The starting design was a 66-residue minibinder made of two helices joined by a short loop, the first rich in arginine and the second in acidic residues. Its target was a DUF3572 domain-containing protein from Pseudomonadota. Modelling could not place the binder on the target with any confidence, so at the outset none of its residues had a dependable contact.

Target: MRDRDSNEDAEALALRALVWTLVEPDRAMRLLSVTGLEPHDLRARASDPTVLSAALGFLENHEPDLIACAESLGVKPEALVRAHAKLDQGEFEA

Starting design: QRRARRRRRRLRRYWARIQRRVRRLARLRRLARRGSREVRDELEEVIDEIKDDLYEFFDMLEEALQ

Co-folded model of the target and the binder:
Amino acid sequence: MRDRDSNEDAEALALRALVWTLVEPDRAMRLLSVTGLEPHDLRARASDPTVLSAALGFLENHEPDLIACAESLGVKPEALVRAHAKLDQGEFEA
Amino acid sequence: QRRARRRRRRLRRYWARIQRRVRRLARLRRLARRGSREVRDELEEVIDEIKDDLYEFFDMLEEALQ
Repeated sequence: MRDRDSNEDAEALALRALVWTLVEPDRAMRLLSVTGLEPHDLRARASDPTVLSAALGFLENHEPDLIACAESLGVKPEALVRAHAKLDQGEFEA
Repeated sequence: QRRARRRRRRLRRYWARIQRRVRRLARLRRLARRGSREVRDELEEVIDEIKDDLYEFFDMLEEALQ
């Protein structure tokens, strides 16, 4: 039961983290620069597991942002790391 | 600077609304999986609301990043 629900929970958590990242323009610029995404990619593909995984990977590699995001969302940083791993399992490449 | 601050405040308002709706979506999905068929219309409505919010949010973000 929990495992079937957890992938959709990972997507929801990742979407919250993506939007949190984008609310600050400087942080959004870093995300786009690091991931190679463009603003139109985010608009078209925000619910795409590939885009959501990239946003979590960005946070995971920038620990202060990861911690701040987790605090803002009311979760532990480890929850974001687990969500990233789950979204990567659903992709043919990370 | 005043224009950038105003855009940031608008982005935060959309973020807060999107976050509430995504939490509601997660609850509705759990209820639907437990067999509550009455929540399917609510699920579709919340998904549509989130898509509309994301559309507006990304439009504002695109302006802010140019």

All structures and binding effects described here are computed estimates, and only experiments could confirm them. Each trial made one swap in the binder and was compared with the parent, meaning the best design up to that point.

Trial 1 made the swap Leu11Ile in the first helix, where the leucine had no established partner. Predicted binding was reduced. The variant also lacked a reliable pose, so contacts could not explain the result. Isoleucine branches closer to the backbone than leucine and may have suited the helix less well.

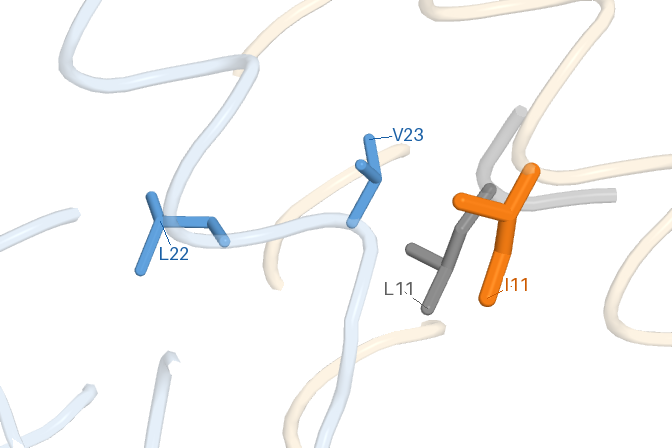
Leu11Ile is shown near target Leu22 and Val23, with the old side chain in gray, the new one in orange and the target's residues in blue. In every panel, a dashed line is a polar contact in that particular model; the discussion ignores those that don't recur across predictions.

Trial 2 turned to the second helix with Phe58His, replacing an aromatic residue whose contacts were still undefined. The variant underperformed in silico, and its placement remained uncertain. Histidine keeps a ring but is smaller and more polar, so a loss of hydrophobic surface was one possible cause.

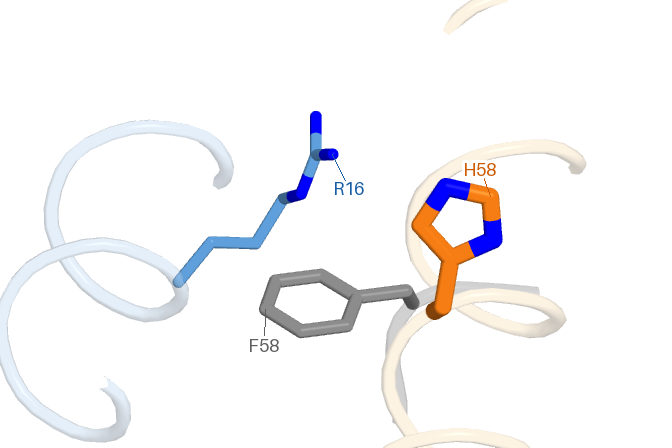
Phe58His is shown near target Arg16, with the old binder superimposed on the new pose.

In trial 3, Arg33Lys exchanged one positive side chain for another late in the first helix, where no contact could yet be assigned. Predicted binding was essentially unchanged, and the parent was kept. No convincing pose emerged, although the result was consistent with a swap that preserves both charge and flexibility.

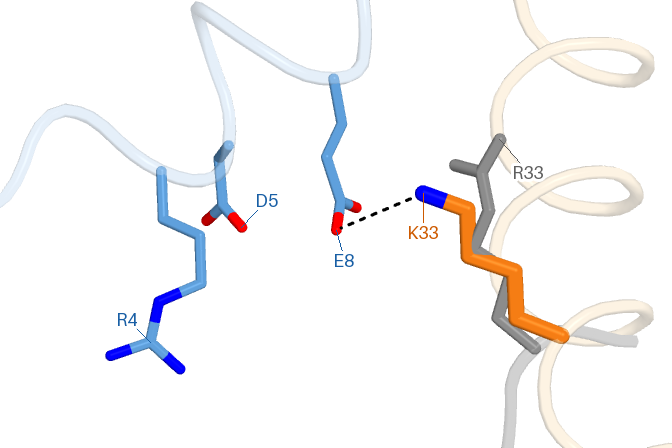
Arg33Lys is shown with target Arg4, Asp5 and Glu8.

Trial 4 tested Phe58Glu, again on a parent with no known partners for the phenylalanine. This swap was predicted to impair binding, and the binder still had no settled position. As with histidine, giving up a large nonpolar ring for a polar group may have been the cost.

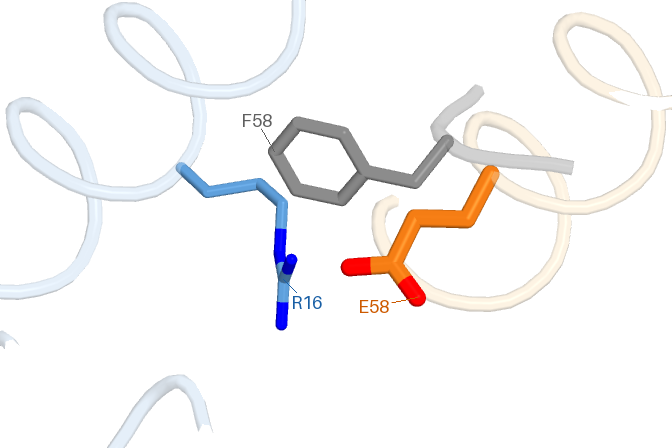
Phe58Glu is shown near target Arg16, with the old binder overlaid on the new pose.

Trial 5 introduced Ala26Asn in the first helix, at an alanine with no defined contacts. The variant was predicted to bind more weakly. Its pose was too uncertain to reveal why, but alanine favors a helix far more than asparagine does, so the swap may have made the helix less stable.

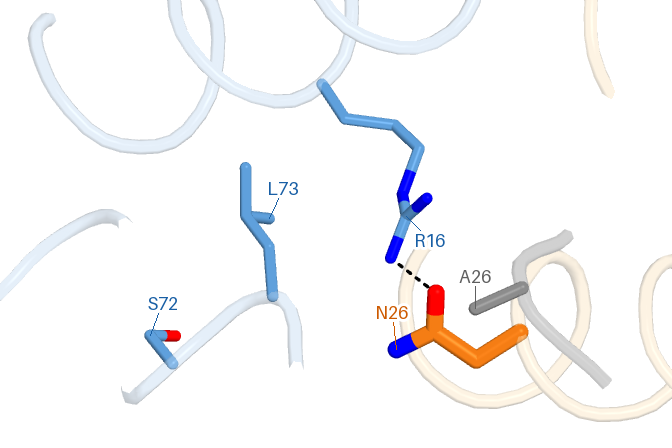
Ala26Asn is shown with target Arg16, Ser72 and Leu73, with the old binder superimposed on the new pose.

Phe58Val, in trial 6, replaced the still unplaced phenylalanine with a small, branched hydrophobic residue. It was expected to reduce affinity and produced no trustworthy pose. Together with the histidine and glutamate results, this suggested that position 58 needed size as well as nonpolar character.

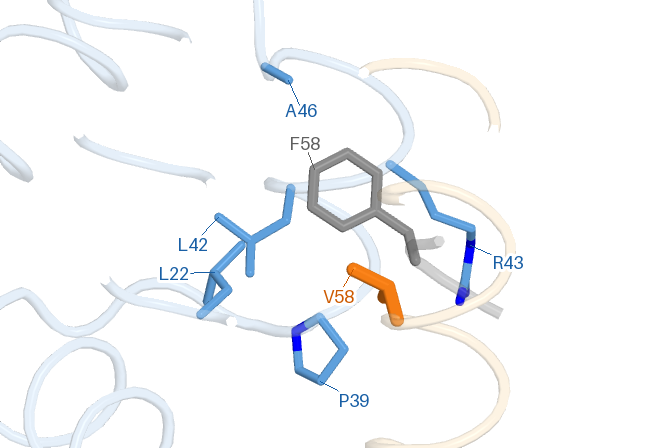
Phe58Val is shown among target Leu22, Pro39, Leu42, Arg43 and Ala46.

Trial 7 moved to the loop with Ser36Asp, where the serine had no identifiable partner. Predicted binding was improved, and this variant became the parent. The binder now had a defined pose, with both helices against the target, yet Asp36 itself made no lasting contact. Any benefit was therefore probably indirect. Aspartate can cap the start of a helix and pair with nearby arginines, and either effect might have steadied the turn between the helices.

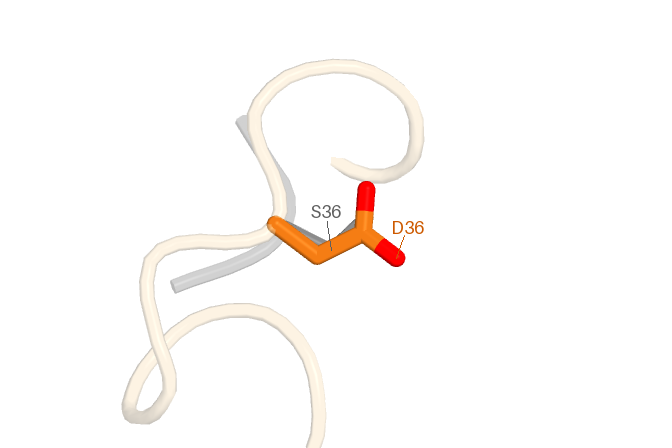
Ser36Asp is shown in the binder's loop, with no target residue close enough to be drawn.

Trial 8 added Arg34Tyr to the new parent, at the end of the first helix, where the arginine had no persistent contact with the target. The variant underperformed in silico. Tyr34 found no steady partner either, although binder Val22 gained packing against target Leu15 and binder Arg29 formed a salt bridge with target Glu11. These contacts did not account for the outcome, and they showed that extra interactions need not mean a better prediction.

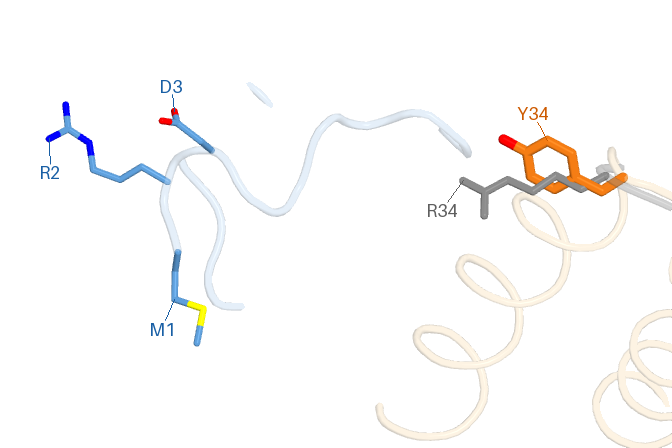
Arg34Tyr is shown near target Met1, Arg2 and Asp3.

In trial 9, Glu62Trp replaced a second-helix glutamate that lay against target Pro39 and formed a salt bridge with target Arg43. The variant was predicted to bind much more weakly, and it no longer had a reliable pose. Tryptophan cannot supply the negative charge that complemented the arginine, and its bulk may also have been hard to accommodate.

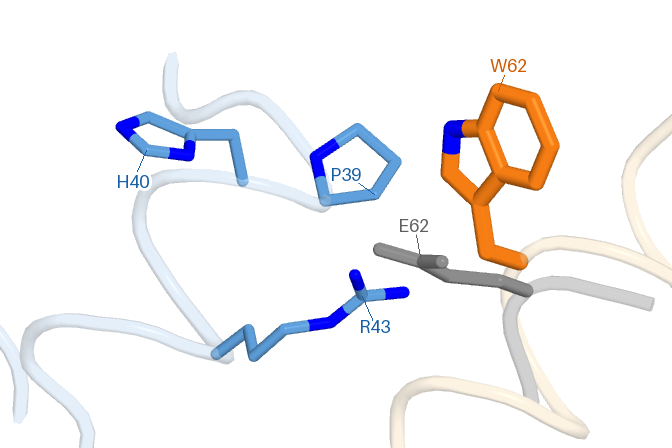
Glu62Trp is shown with target Pro39, His40 and Arg43.

Trial 10 tried Leu65Met near the end of the second helix, where the leucine rested on target Pro25 and Met29. Predicted binding was reduced, and the binder's placement became uncertain. Methionine is also hydrophobic, but its longer, more flexible chain may have fitted this patch less snugly than branched leucine.

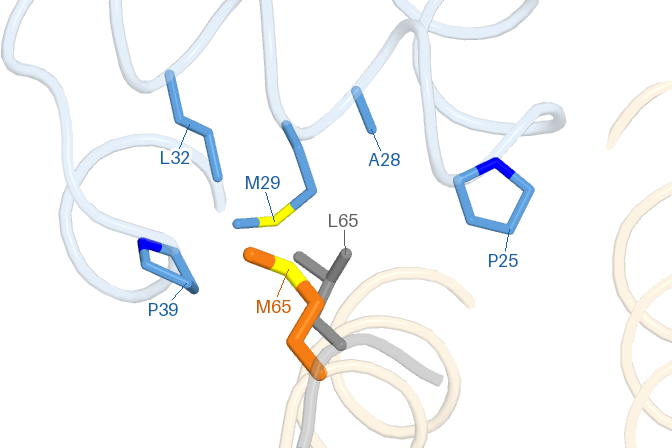
Leu65Met is shown with target Pro25, Ala28, Met29, Leu32 and Pro39.

The swap in trial 11 was Val22Glu, in the middle of the first helix, where the valine nestled against target Ala12 and Arg16. It was expected to reduce affinity sharply, and no dependable pose remained. A glutamate might seem a natural partner for Arg16, but much of an arginine side chain is hydrocarbon. The valine had probably used that nonpolar surface, in a spot too enclosed for a charge.

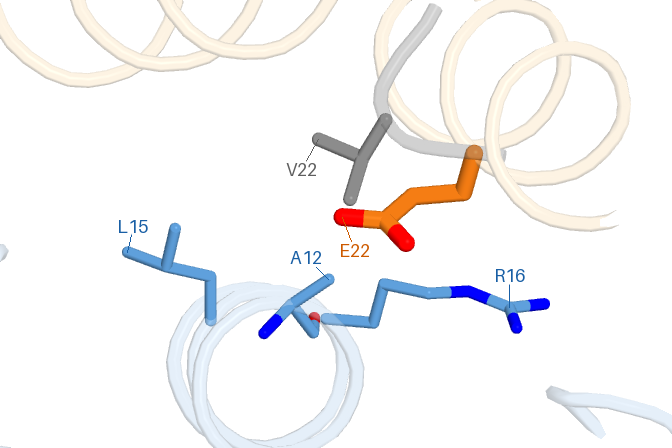
Val22Glu is shown with target Ala12, Leu15 and Arg16.

Trial 12 put a shorter acid in the same place with Val22Asp, again replacing the valine that touched target Ala12 and Arg16. This variant underperformed by a wide margin in silico and could not be positioned with confidence. Shortening the side chain made no evident difference, which suggested that the carboxylate itself was poorly suited to the site.

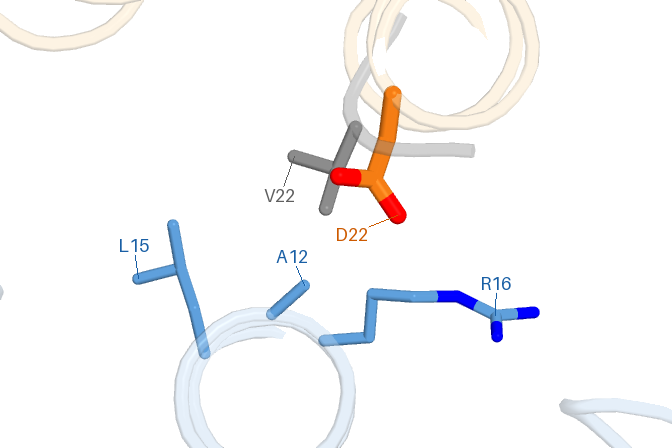
Val22Asp is shown with target Ala12, Leu15 and Arg16, with the variant overlaid on the parent's pose.

Trial 13 examined Glu62Phe, at the glutamate that contacted target Pro39 and paired with target Arg43. The swap was predicted to impair binding severely, leaving the pose unresolved. Both aromatic replacements had removed the charge and added bulk, so the two effects could not be separated, but loss of the salt bridge was a plausible shared cause.

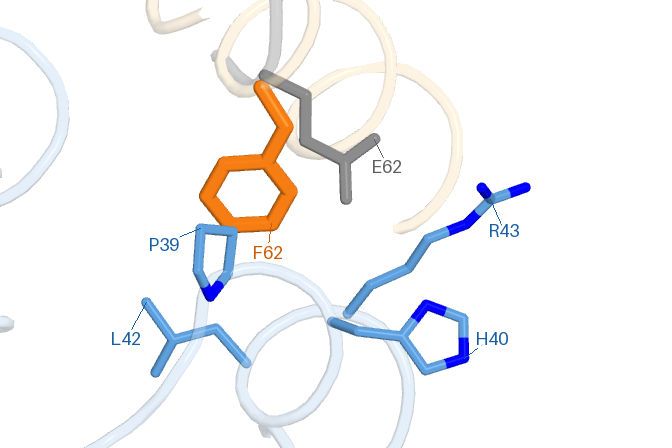
Glu62Phe is shown with target Pro39, His40, Leu42 and Arg43.

In trial 14, Val22Leu lengthened the hydrophobic side chain that sat against target Ala12 and Arg16. Predicted binding was reduced, though less than with either acid, and the pose was again uncertain. Taken together, the three variants suggested a site that preferred a nonpolar residue and had little room beyond the size of valine.

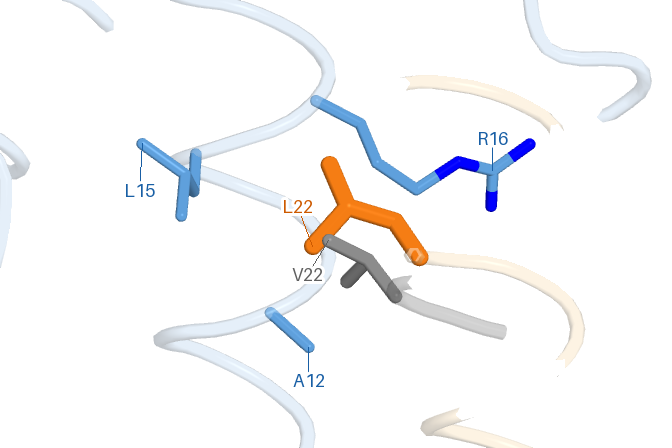
Val22Leu is shown with target Ala12, Leu15 and Arg16.

Trial 15 made the swap Leu54Glu in the second helix, where the leucine packed against target Leu15. The variant was predicted to bind far more weakly and had no clear placement. The swap probably broke a leucine-to-leucine contact and put a charge on a nonpolar surface, where it would pay for shedding water.

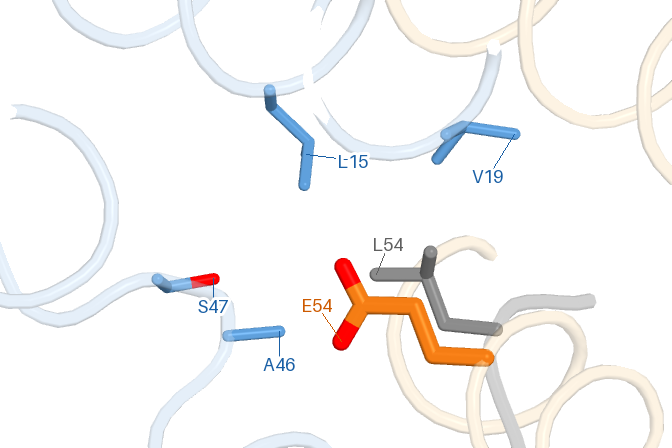
Leu54Glu is shown with target Leu15, Val19, Ala46 and Ser47.

Trial 16 revisited position 58 with Phe58Ile. In the current parent, the phenylalanine sat among target Leu22, Leu42, Arg43 and Ala46. The swap was expected to reduce affinity greatly, and the defined pose was lost. Isoleucine is hydrophobic but lacks the reach and flat face of a phenyl ring. The earlier histidine, glutamate and valine results fitted the same inference, that this pocket needed a large nonpolar ring to fill it.

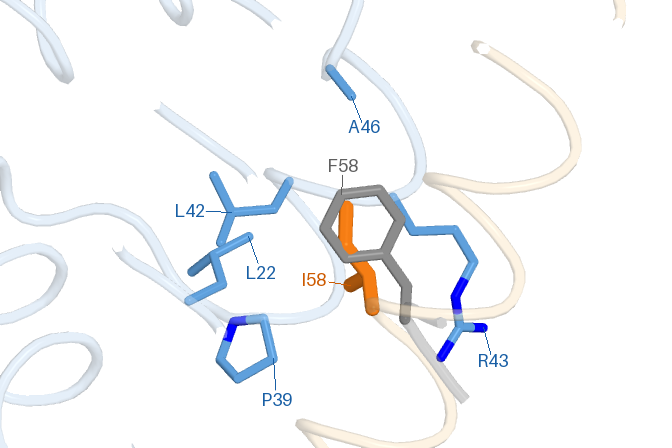
Phe58Ile is shown among target Leu22, Pro39, Leu42, Arg43 and Ala46.

Leu65Phe, in trial 17, put an aromatic ring in place of the leucine lying on target Pro25 and Met29. The variant underperformed in silico, with no reliable pose from which to read contacts. Since methionine had also fallen short, this patch seemed to favor the particular shape of leucine over hydrophobicity alone.

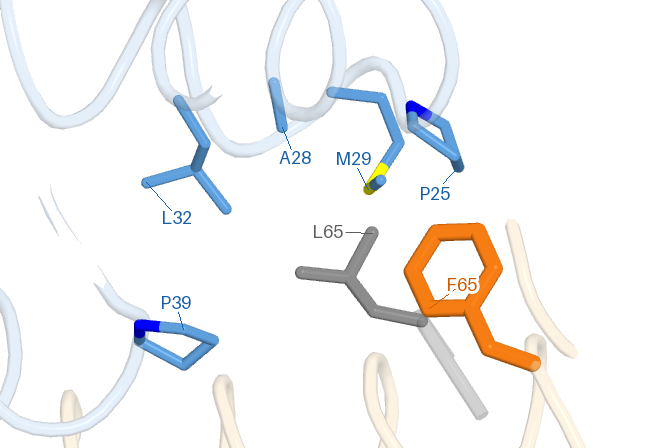
Leu65Phe is shown with target Pro25, Ala28, Met29, Leu32 and Pro39.

Trial 18 tested Trp15Tyr in the first helix, where the tryptophan touched target Val19, Trp20, Val23 and Ser72. The swap was expected to enhance affinity substantially, and it was carried forward. Tyr15 kept the contacts with Val19, Trp20 and Val23 but no longer reached Ser72, while binder Val22 gained packing against target Leu15. The smaller ring may have let the helix settle more closely while still covering the hydrophobic patch. The added Val22 contact was unlikely to be the whole explanation, since it had also appeared with Arg34Tyr.

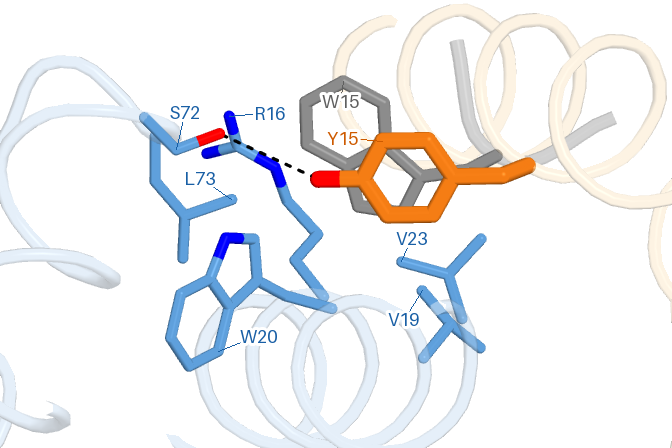
Trp15Tyr is shown with target Arg16, Val19, Trp20, Val23, Ser72 and Leu73.

The best design overall was Trp15Tyr/Ser36Asp. It was predicted to bind much more tightly than the starting design, and its interface was modelled with confidence.

Final design: QRRARRRRRRLRRYYARIQRRVRRLARLRRLARRGDREVRDELEEVIDEIKDDLYEFFDMLEEALQ

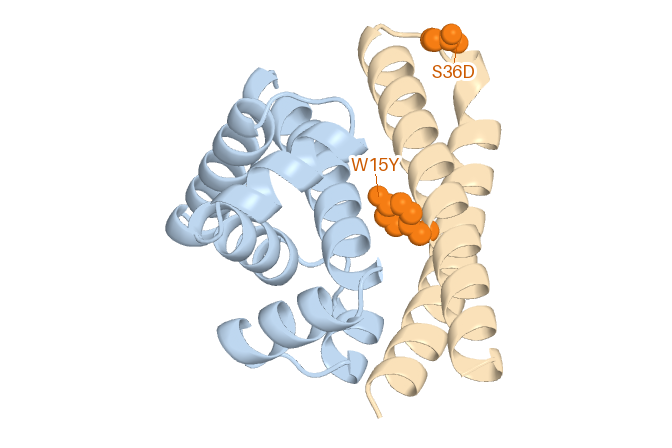
The whole final complex is shown with the target in pale blue, the binder in pale orange and the side chains that differ from the start as orange spheres.

For this target, the predictions favored two helices covering a hydrophobic surface built around target Leu15, Val19, Leu22 and Val23. On the binder's first helix, they preferred tyrosine to tryptophan at position 15 and a small nonpolar valine at position 22. On the second, they preferred leucine at 54, phenylalanine in the pocket at 58 and leucine at 65. Binder Leu11, Ile18, Phe57 and Leu61 completed the modelled hydrophobic face, though of these only Leu11 was varied.

Around that core, the predictions favored complementary polar groups. Binder Asp59 and Glu62 paired with target Arg43, and binder Gln19 hydrogen-bonded to target Arg16. Binder Arg30 formed a salt bridge with target Asp9, and binder Arg33 did so with both Glu8 and Asp9. Among these positions, the trials supported keeping the glutamate at 62 and hinted that lysine could serve at 33, while the others went untested. Away from the interface, aspartate was preferred to serine at loop position 36.

The predictions argued against acids at binder positions 22 and 54, smaller or more polar residues at 58, and aromatic rings in place of Glu62. Even swaps of one hydrophobic residue for another were disfavored at 11, 22, 58 and 65, so the computed preference was for side chains that matched each site in shape as well as in chemistry.